The binder covered a surface of strands and loops on the bacterial small ribosomal subunit protein bS16, where many charged side chains lay among a few hydrophobic ones. The binder was an antibody Fv.

Target sequence: MLRIRLSRHGRKKDPHYRVVVAEKHKAREGRFVEIVGYYNPALKPVRLKLDLDRIEHWVKQGAQPSNTVRVLINKVRQST

Starting design: VH: QVQLQQPGTDLVKPGASVKLSCKASGYGFTYNPIHWVKQRPGQGLEWIGNIMWRIEYPNQNEKFKNKATLTVDKSSSTAYMHLSSLTSEDSAVYYCAIRTRYGDYWGQGTTLTVSS VL: DIVMTQSQKFMSTSVGDRVSVTCKASQNVGRAVAWYQQKPGQSPKALIYSASNRFSGVPDRFTGSGSGTDFTLTISDVQSEDLTEYFCEQEYSTPYTFGGGTKLEIK

Folding the sequences together gives this model.
Amino acid sequence: MLRIRLSRHGRKKDPHYRVVVAEKHKAREGRFVEIVGYYNPALKPVRLKLDLDRIEHWVKQGAQPSNTVRVLINKVRQST
Amino acid sequence: QVQLQQPGTDLVKPGASVKLSCKASGYGFTYNPIHWVKQRPGQGLEWIGNIMWRIEYPNQNEKFKNKATLTVDKSSSTAYMHLSSLTSEDSAVYYCAIRTRYGDYWGQGTTLTVSS
Amino acid sequence: DIVMTQSQKFMSTSVGDRVSVTCKASQNVGRAVAWYQQKPGQSPKALIYSASNRFSGVPDRFTGSGSGTDFTLTISDVQSEDLTEYFCEQEYSTPYTFGGGTKLEIK
């Protein structure tokens, strides 16, 4: 089952995430089905970029966004 | 299926700037970031950074933050790396690559020579 | 930065042998390691992703193993075209970093 989730990209004290399409499995995998965004909550201003068209494509294919990703999607949609 | 085309050579003078290009083609090339890698003889491979095509999000090695600037032009399907304030240490082969779990696609590399 | 160490720069082997190229990460990188082959005058070619997953078209004689800090690329039944250079790379966190390379030579 495919998921759309955050994947840690930076060090533990420097949170830098990719938003990825991946199978449900262990953390620390280097390759994903697709990278559909980036999220850096430590920056001022916060950097959040999502490819909403690609996210919609994968959701239509049955991929499940995590609760955190759903929140981020809503934030991007409300800002546009 | 994805193909990346790079110019074979470029010769530039110290202190100048250069804009290296990487033209992509093939189905789905925009779905994963394009990476830039430097290779000097005897120095191995260095990751410079990557940039996402569709959201234009660069992610860069701090070592190259003041040397290299990554951009993409979606209308021409071309990625660019601008190198500034060139020195002999910038003489290298520069590769572009799209790296996925289904396959890796590499350009043939551009040999940059910085010489007076 | 995460340092990827390939402790042997050169390794001698013979056609038909089994050889193992090792790579050590300076910190835990999970399974986020790729292996590359590079022939003289060519761009790198990816063999393995996520420590042990072979790309399509890569011969079965190439196997990857390891997790955490210790990784191995094993070539069984070495062929003459395999006598070239191999690099590991961690893809766990940026900057992504490569090992220094291991060149396989004829014994």

All structures and outcomes here were computed, and none was confirmed by experiment. Numbering is sequential along each chain. Antibody residues are marked VH or VL, and unmarked residues belong to the target. Each variant was made from the running best, initially the starting design, and compared with it.

## Variant 1: VH N59Y

VH N59Y ranked about the same and was not kept. In CDR-H2, VH Asn59 had only grazed target Tyr38, and the tyrosine only grazed His16. The larger ring apparently found little to engage.

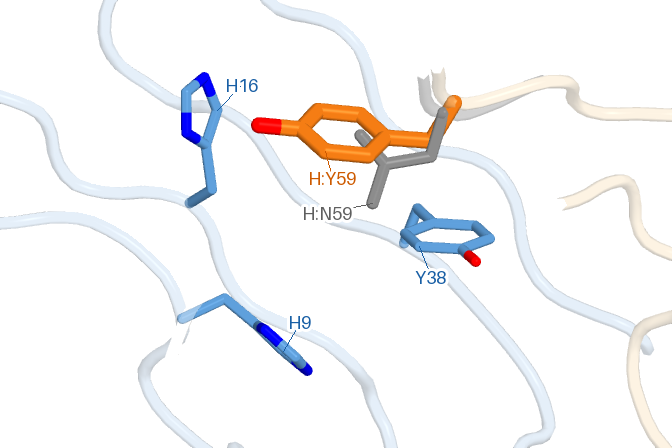
VH N59Y near target His9, His16 and Tyr38, with the old side chain gray, the new one orange and target residues blue. Each close-up shows one of several predicted models, with close polar atoms joined by dashes; the text goes by what most predictions agree on, which may be fewer bonds.

## Variant 2: VH Y57N

VH Y57N was computed to be unfavorable. The CDR-H2 tyrosine had rested against Tyr38, Arg47 and Lys49, whereas asparagine reached only Tyr38. A broad ring probably suited the long hydrocarbon stems of those basic side chains better than a short amide did.

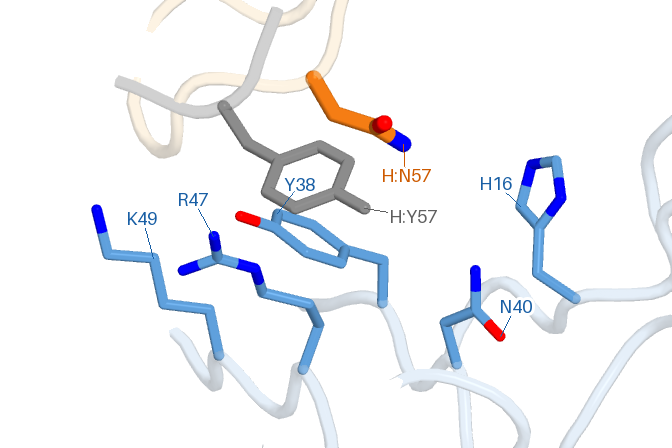
VH Y57N with target Tyr38, Arg47 and Lys49.

## Variant 3: VH I55L/R101S, VL Y49K

VH I55L/R101S with VL Y49K ranked far worse. VH Leu55 kept the isoleucine's contacts and added Tyr38, while VH Ser101 traded packing on Phe32 and Val33 for backbone hydrogen bonds and contact with Arg31. However, target Arg31 lost its packing against VL Tyr49 and its hydrogen bonds to VH Thr100 and VL Tyr36. That disruption may explain the drop, though no single mutation could be blamed.

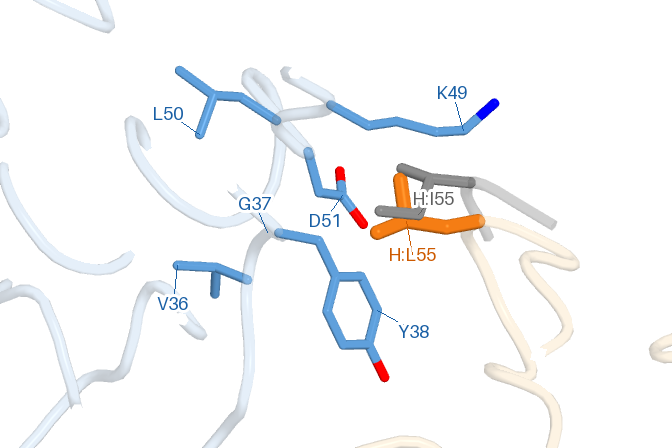
VH I55L with target Gly37, Tyr38, Lys49 and Asp51.

## Variant 4: VL E91Y

VL E91Y was expected to reduce affinity sharply, and no reliable binding arrangement emerged. The CDR-L3 glutamate had lain against target Arg31 and formed a salt bridge with it. Tyrosine removed that countercharge and added bulk, either of which could have disturbed the arginine's site.

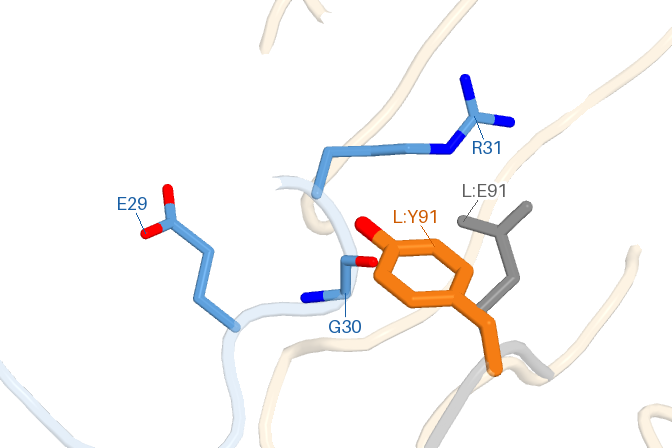
VL E91Y laid onto the earlier design's pose, with target Glu29, Gly30 and Arg31.

## Variant 5: VH I55Q/R101K

VH I55Q/R101K was far inferior by the score, with no dependable placement on the target. VH Ile55 had contacted Gly37, Lys49 and Asp51, and VH Arg101 had lain against Phe32 and Val33. Glutamine made the first position polar and lysine kept the second positive, but this variant could not separate their effects.

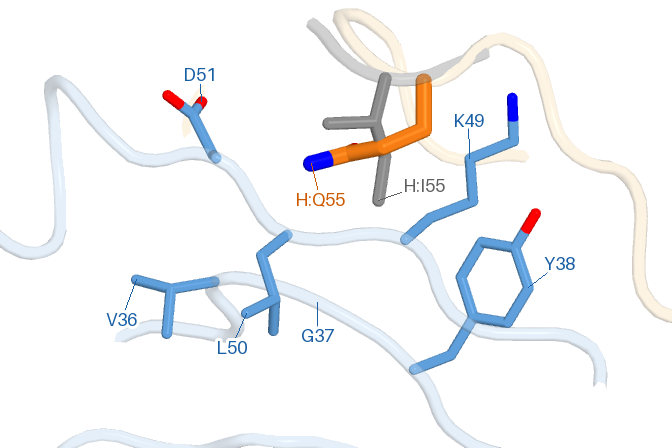
VH I55Q with target Gly37, Lys49 and Asp51.

## Variant 6: VH Y102F, VL Y49V

VH Y102F with VL Y49V ranked much worse and left the pose uncertain. VH Tyr102 had scarcely reached Val33, whereas the framework residue VL Tyr49 had packed against Arg31. Losing an aromatic face beside that arginine was a plausible cause, though it was not isolated.

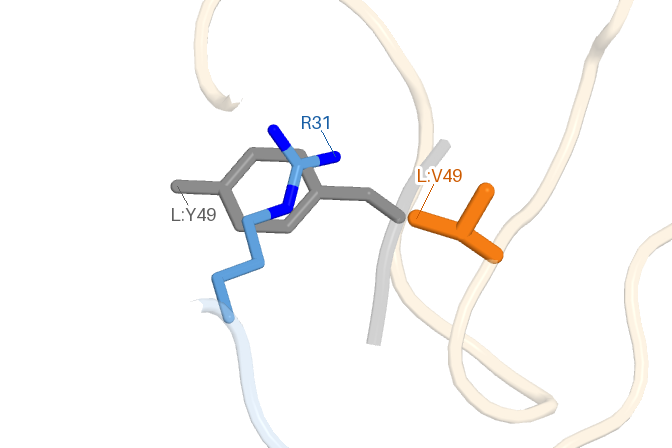
VL Y49V with target Arg31.

## Variant 7: VH Y31W, VL A32Q/S93Q

VH Y31W with VL A32Q/S93Q was computed to be strongly unfavorable, yielding no trustworthy complex. VH Tyr31 had contacted Glu34 and Arg54, VL Ala32 had shared a backbone hydrogen bond with Arg28, and VL Ser93 had brushed His9. All three side chains grew, so crowding was possible.

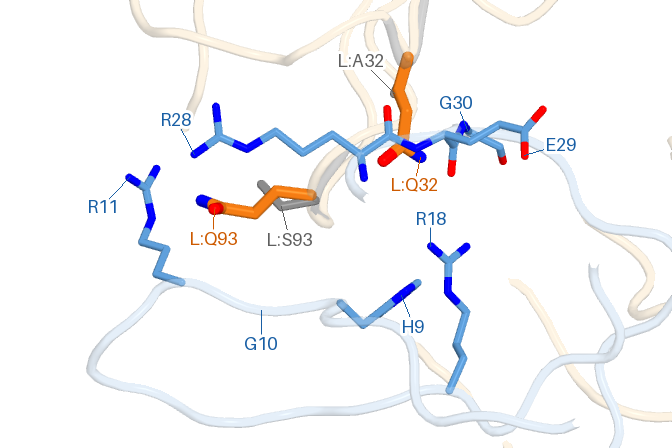
VL A32Q/S93Q laid onto the earlier design's pose, with target His9, Arg28 and Glu29.

## Variant 8: VH R101K

VH R101K ranked better and became the running best. This CDR-H3 side chain shifted from Phe32 and Val33 to Arg31 and Phe32. Elsewhere, VL Glu91 gained contact with Gly30, and VL Tyr92 a backbone hydrogen bond to Arg28. Lysine may have let this target loop settle more closely in this design. The result also pointed to VH I55Q as the likelier liability in variant 5.

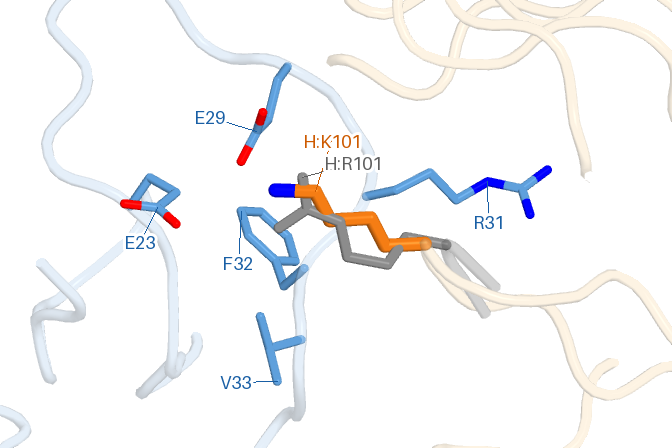
VH R101K with target Arg31, Phe32 and Val33.

## Variant 9: VH R54L, VL Y49M

VH R54L with VL Y49M was expected to reduce affinity greatly, and the antibody could not be placed reliably. Leucine could not reproduce the salt bridge from VH Arg54 to target Asp51, and methionine removed the ring beside target Arg31. Either loss could have mattered.

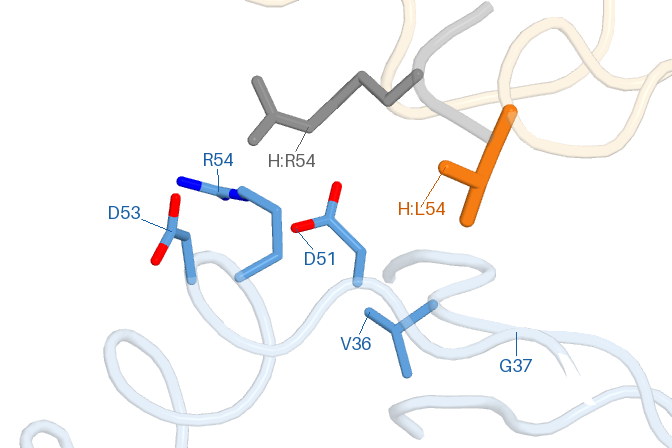
VH R54L with target Asp51, Asp53 and Arg54.

## Variant 10: VH M52Y/Y57I, VL A34F

VH M52Y/Y57I with VL A34F was inferior by the score. VH Tyr52 kept the methionine's contact with Ile35 but exchanged Tyr38 for Arg18. VH Ile57 held Tyr38 and touched Lys49 in place of Arg47. VL Phe34 pressed on Arg31, which lost packing with VL Tyr49 and VL Glu91, so the new ring may have displaced existing partners.

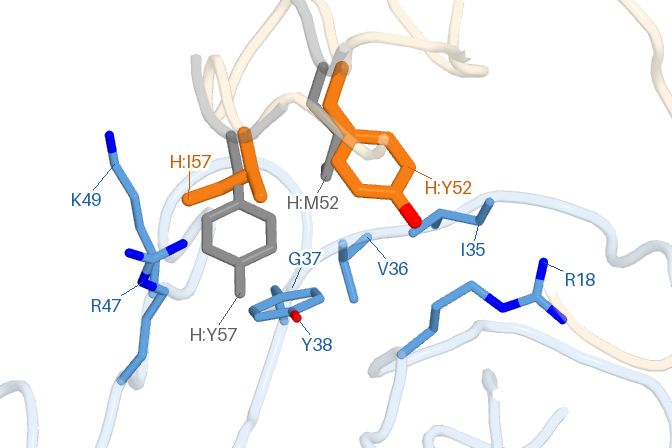
VH M52Y/Y57I with target Arg18, Ile35, Tyr38, Arg47 and Lys49.

## Variant 11: VL Y92R

VL Y92R ranked worse. The CDR-L3 tyrosine had packed against target Arg28 and made a backbone hydrogen bond with it. Arginine lost both and brought positive charges close together, a likely repulsion that a new bond from VL Ser50 to Glu29 did not offset.

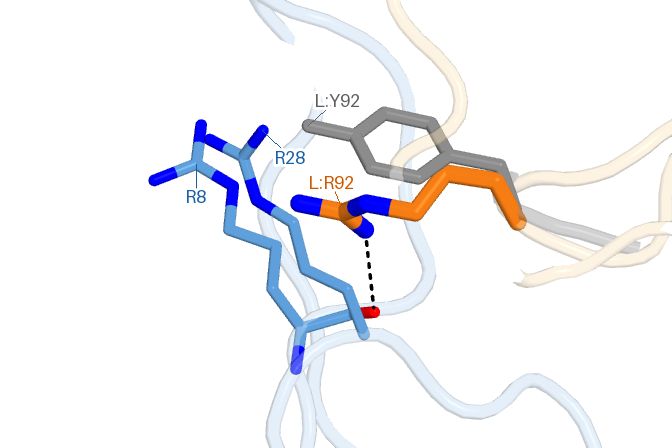
VL Y92R with target Arg8 and Arg28.

## Variant 12: VH Y31N

VH Y31N was computed to be highly unfavorable. In CDR-H1, asparagine retained Glu34 and gained a backbone hydrogen bond with Ile35, but lost the tyrosine's contact with target Arg54. VH Arg54 gained a salt bridge to Glu34 yet sat near the like charge of target Arg54, and the two VL contacts gained in variant 8 disappeared. The ring seemed to support more than its immediate neighbors.

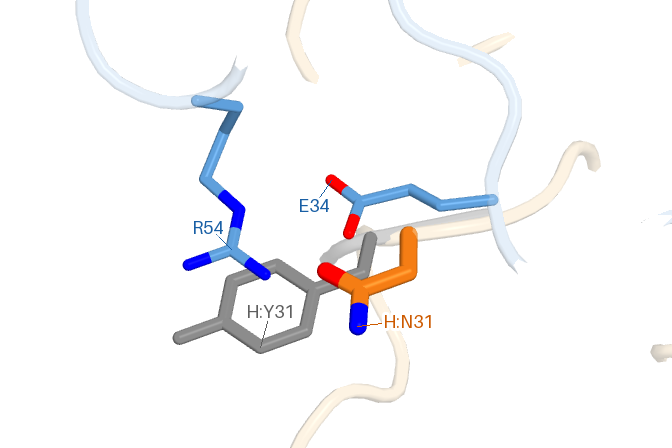
VH Y31N with target Glu34 and Arg54.

## Variant 13: VH M52N/Y102W

VH M52N/Y102W ranked far worse and gave no credible pose. VH Met52 had covered Ile35 and Tyr38, while VH Tyr102 now lay against Val33. A short polar amide probably suited that hydrophobic patch poorly, although the bulkier tryptophan might also have interfered.

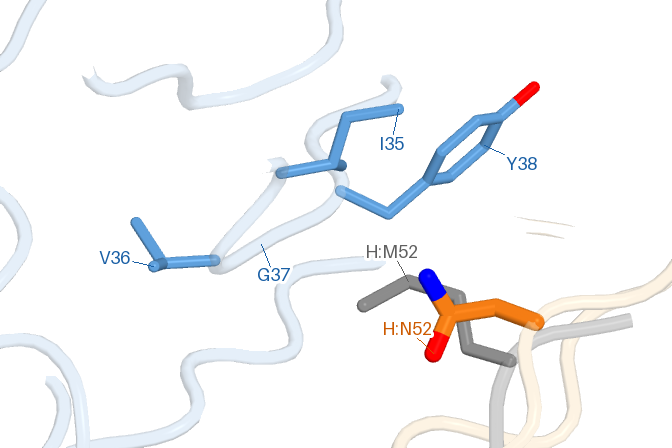
VH M52N with target Ile35 and Tyr38.

## Variant 14: VH Y31R/I55V, VL T94N

VH Y31R/I55V with VL T94N was markedly inferior by the score, and its binding geometry remained unresolved. The mutations put a positive charge where VH Tyr31 had met target Arg54, shortened VH Ile55 beside Lys49 and Asp51, and altered VL Thr94 against His9. Repulsion and lost packing were both possible explanations.

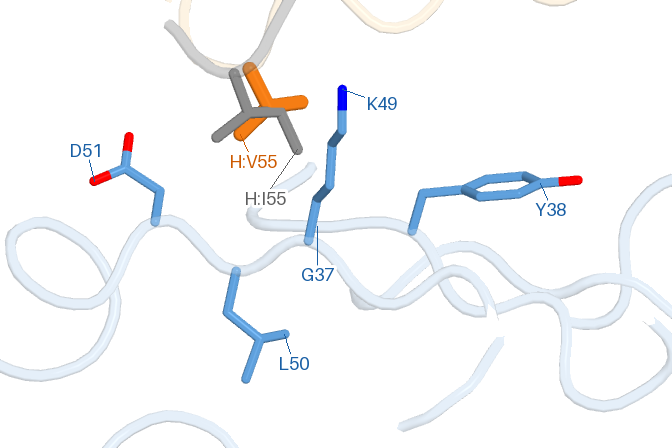
VH I55V with target Gly37, Lys49 and Asp51.

## Variant 15: VH R99K, VL T94D

VH R99K with VL T94D was expected to enhance affinity, and the pair joined the running best. VL Asp94 kept the threonine's backbone hydrogen bond with His9, adding a hydrogen bond to His16 and a salt bridge to Arg18. VH Lys99 remained near the like charge of Arg31 but now packed against it. An acid suited the basic patch around Arg18, though neither mutation was tested alone.

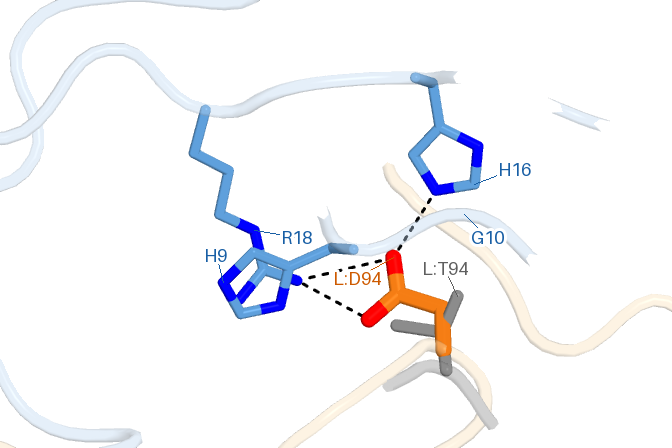
VL T94D with target His9, His16 and Arg18.

## Variant 16: VH N50T, VL A32P

VH N50T with VL A32P left the ranking essentially unchanged and was not carried forward. VH position 50 was marginal with either side chain. VL Pro32, lacking a backbone amide hydrogen, lost the bond to Arg28 but added Gly30 to its contact with Glu29. Gains and losses may have canceled.

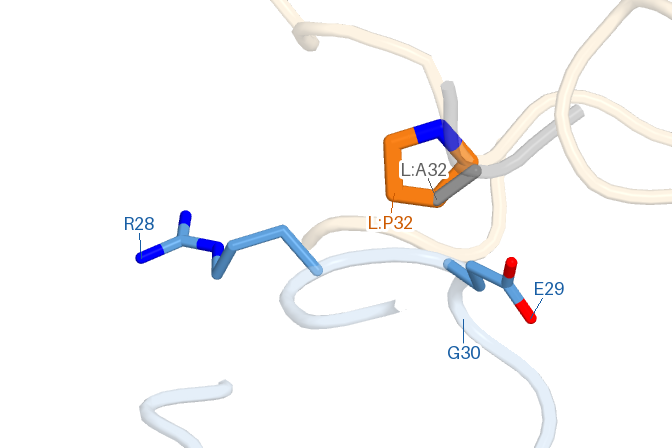
VL A32P with target Arg28, Glu29 and Gly30.

## Variant 17: VH N32H/K101R, VL S93I

VH N32H/K101R with VL S93I was superior by the score and became the running best. The restored VH Arg101 now formed a salt bridge with Glu23 and a hydrogen bond to the Arg31 backbone. VL Ile93 extended the serine's contact with His9 to Gly10 and Arg11, while VH His32 only skimmed Val33. Credit could not be divided, but lysine's earlier advantage at VH position 101 may have depended on its surroundings.

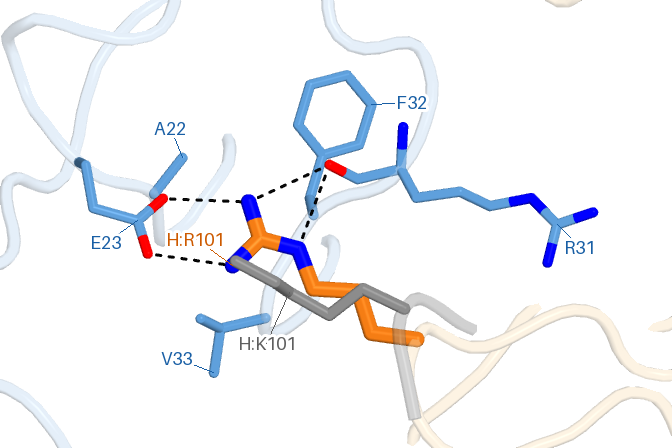
VH K101R with target Glu23, Arg31 and Phe32.

## Variant 18: VH T100I, VL D94E

VH T100I with VL D94E ranked worse and was dropped. VH Ile100 preserved the backbone hydrogen bond to Arg31. VL Glu94 engaged His9 but lost the aspartate's bonds to His16 and Arg18, and VL Tyr96 lost packing on Arg18. The longer acid probably fitted less well, although the isoleucine may have contributed.

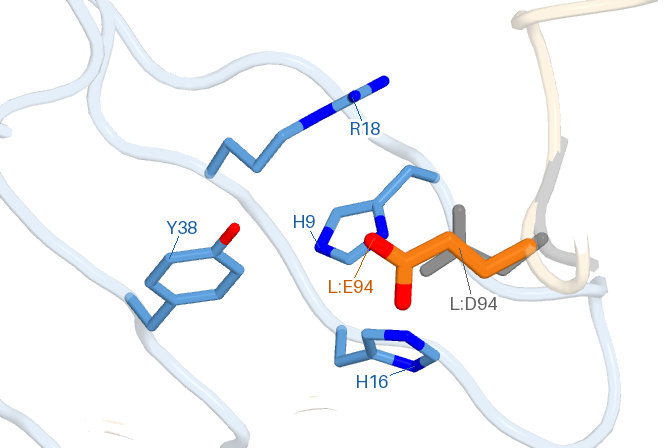
VL D94E with target His9, His16 and Arg18.

## What the predictions favored

Variant 17 was the best overall, ranking far above the start with a confidently predicted interface. It carried VH N32H/R99K and VL S93I/T94D, with VH position 101 back at arginine.

Final design: VH: QVQLQQPGTDLVKPGASVKLSCKASGYGFTYHPIHWVKQRPGQGLEWIGNIMWRIEYPNQNEKFKNKATLTVDKSSSTAYMHLSSLTSEDSAVYYCAIKTRYGDYWGQGTTLTVSS VL: DIVMTQSQKFMSTSVGDRVSVTCKASQNVGRAVAWYQQKPGQSPKALIYSASNRFSGVPDRFTGSGSGTDFTLTISDVQSEDLTEYFCEQEYIDPYTFGGGTKLEIK

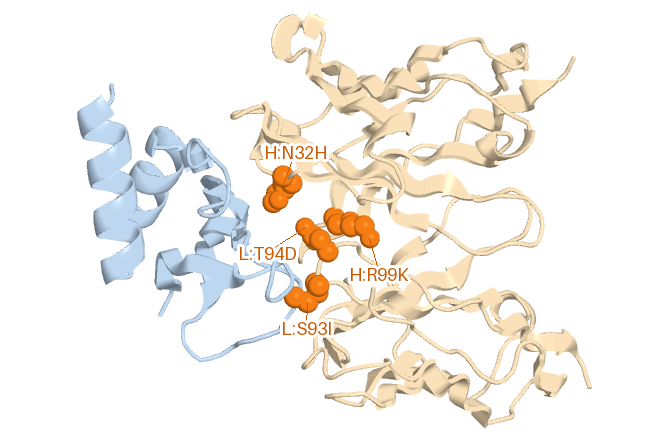
The whole final complex, with the target pale blue, the binder pale orange and side chains that differ from the start as orange spheres.

The predictions favored enclosing target Arg31 with the acids VL Glu91 and VH Asp104, the ring of VL Tyr49, and hydrogen bonds from VL Tyr36 and VH Thr100. Single mutations supported keeping VL Glu91 and the tyrosines at VH 31, VH 57 and VL 92, each of which lay against a basic target side chain.

Evidence from combined mutations was less certain. It favored hydrophobic VH Met52 and VH Ile55 along the strand surface around Ile35 to Tyr38, VH Arg54 opposite Asp51, a short acid at VL 94 facing His16 and Arg18, and isoleucine at VL 93 along His9 to Arg11. VH position 101 accommodated either long basic side chain, depending on context. The changes to avoid, by these predictions, were short polar replacements for the contacting rings, a positive charge at VL 92 beside Arg28, and added bulk or a lost countercharge around target Arg31.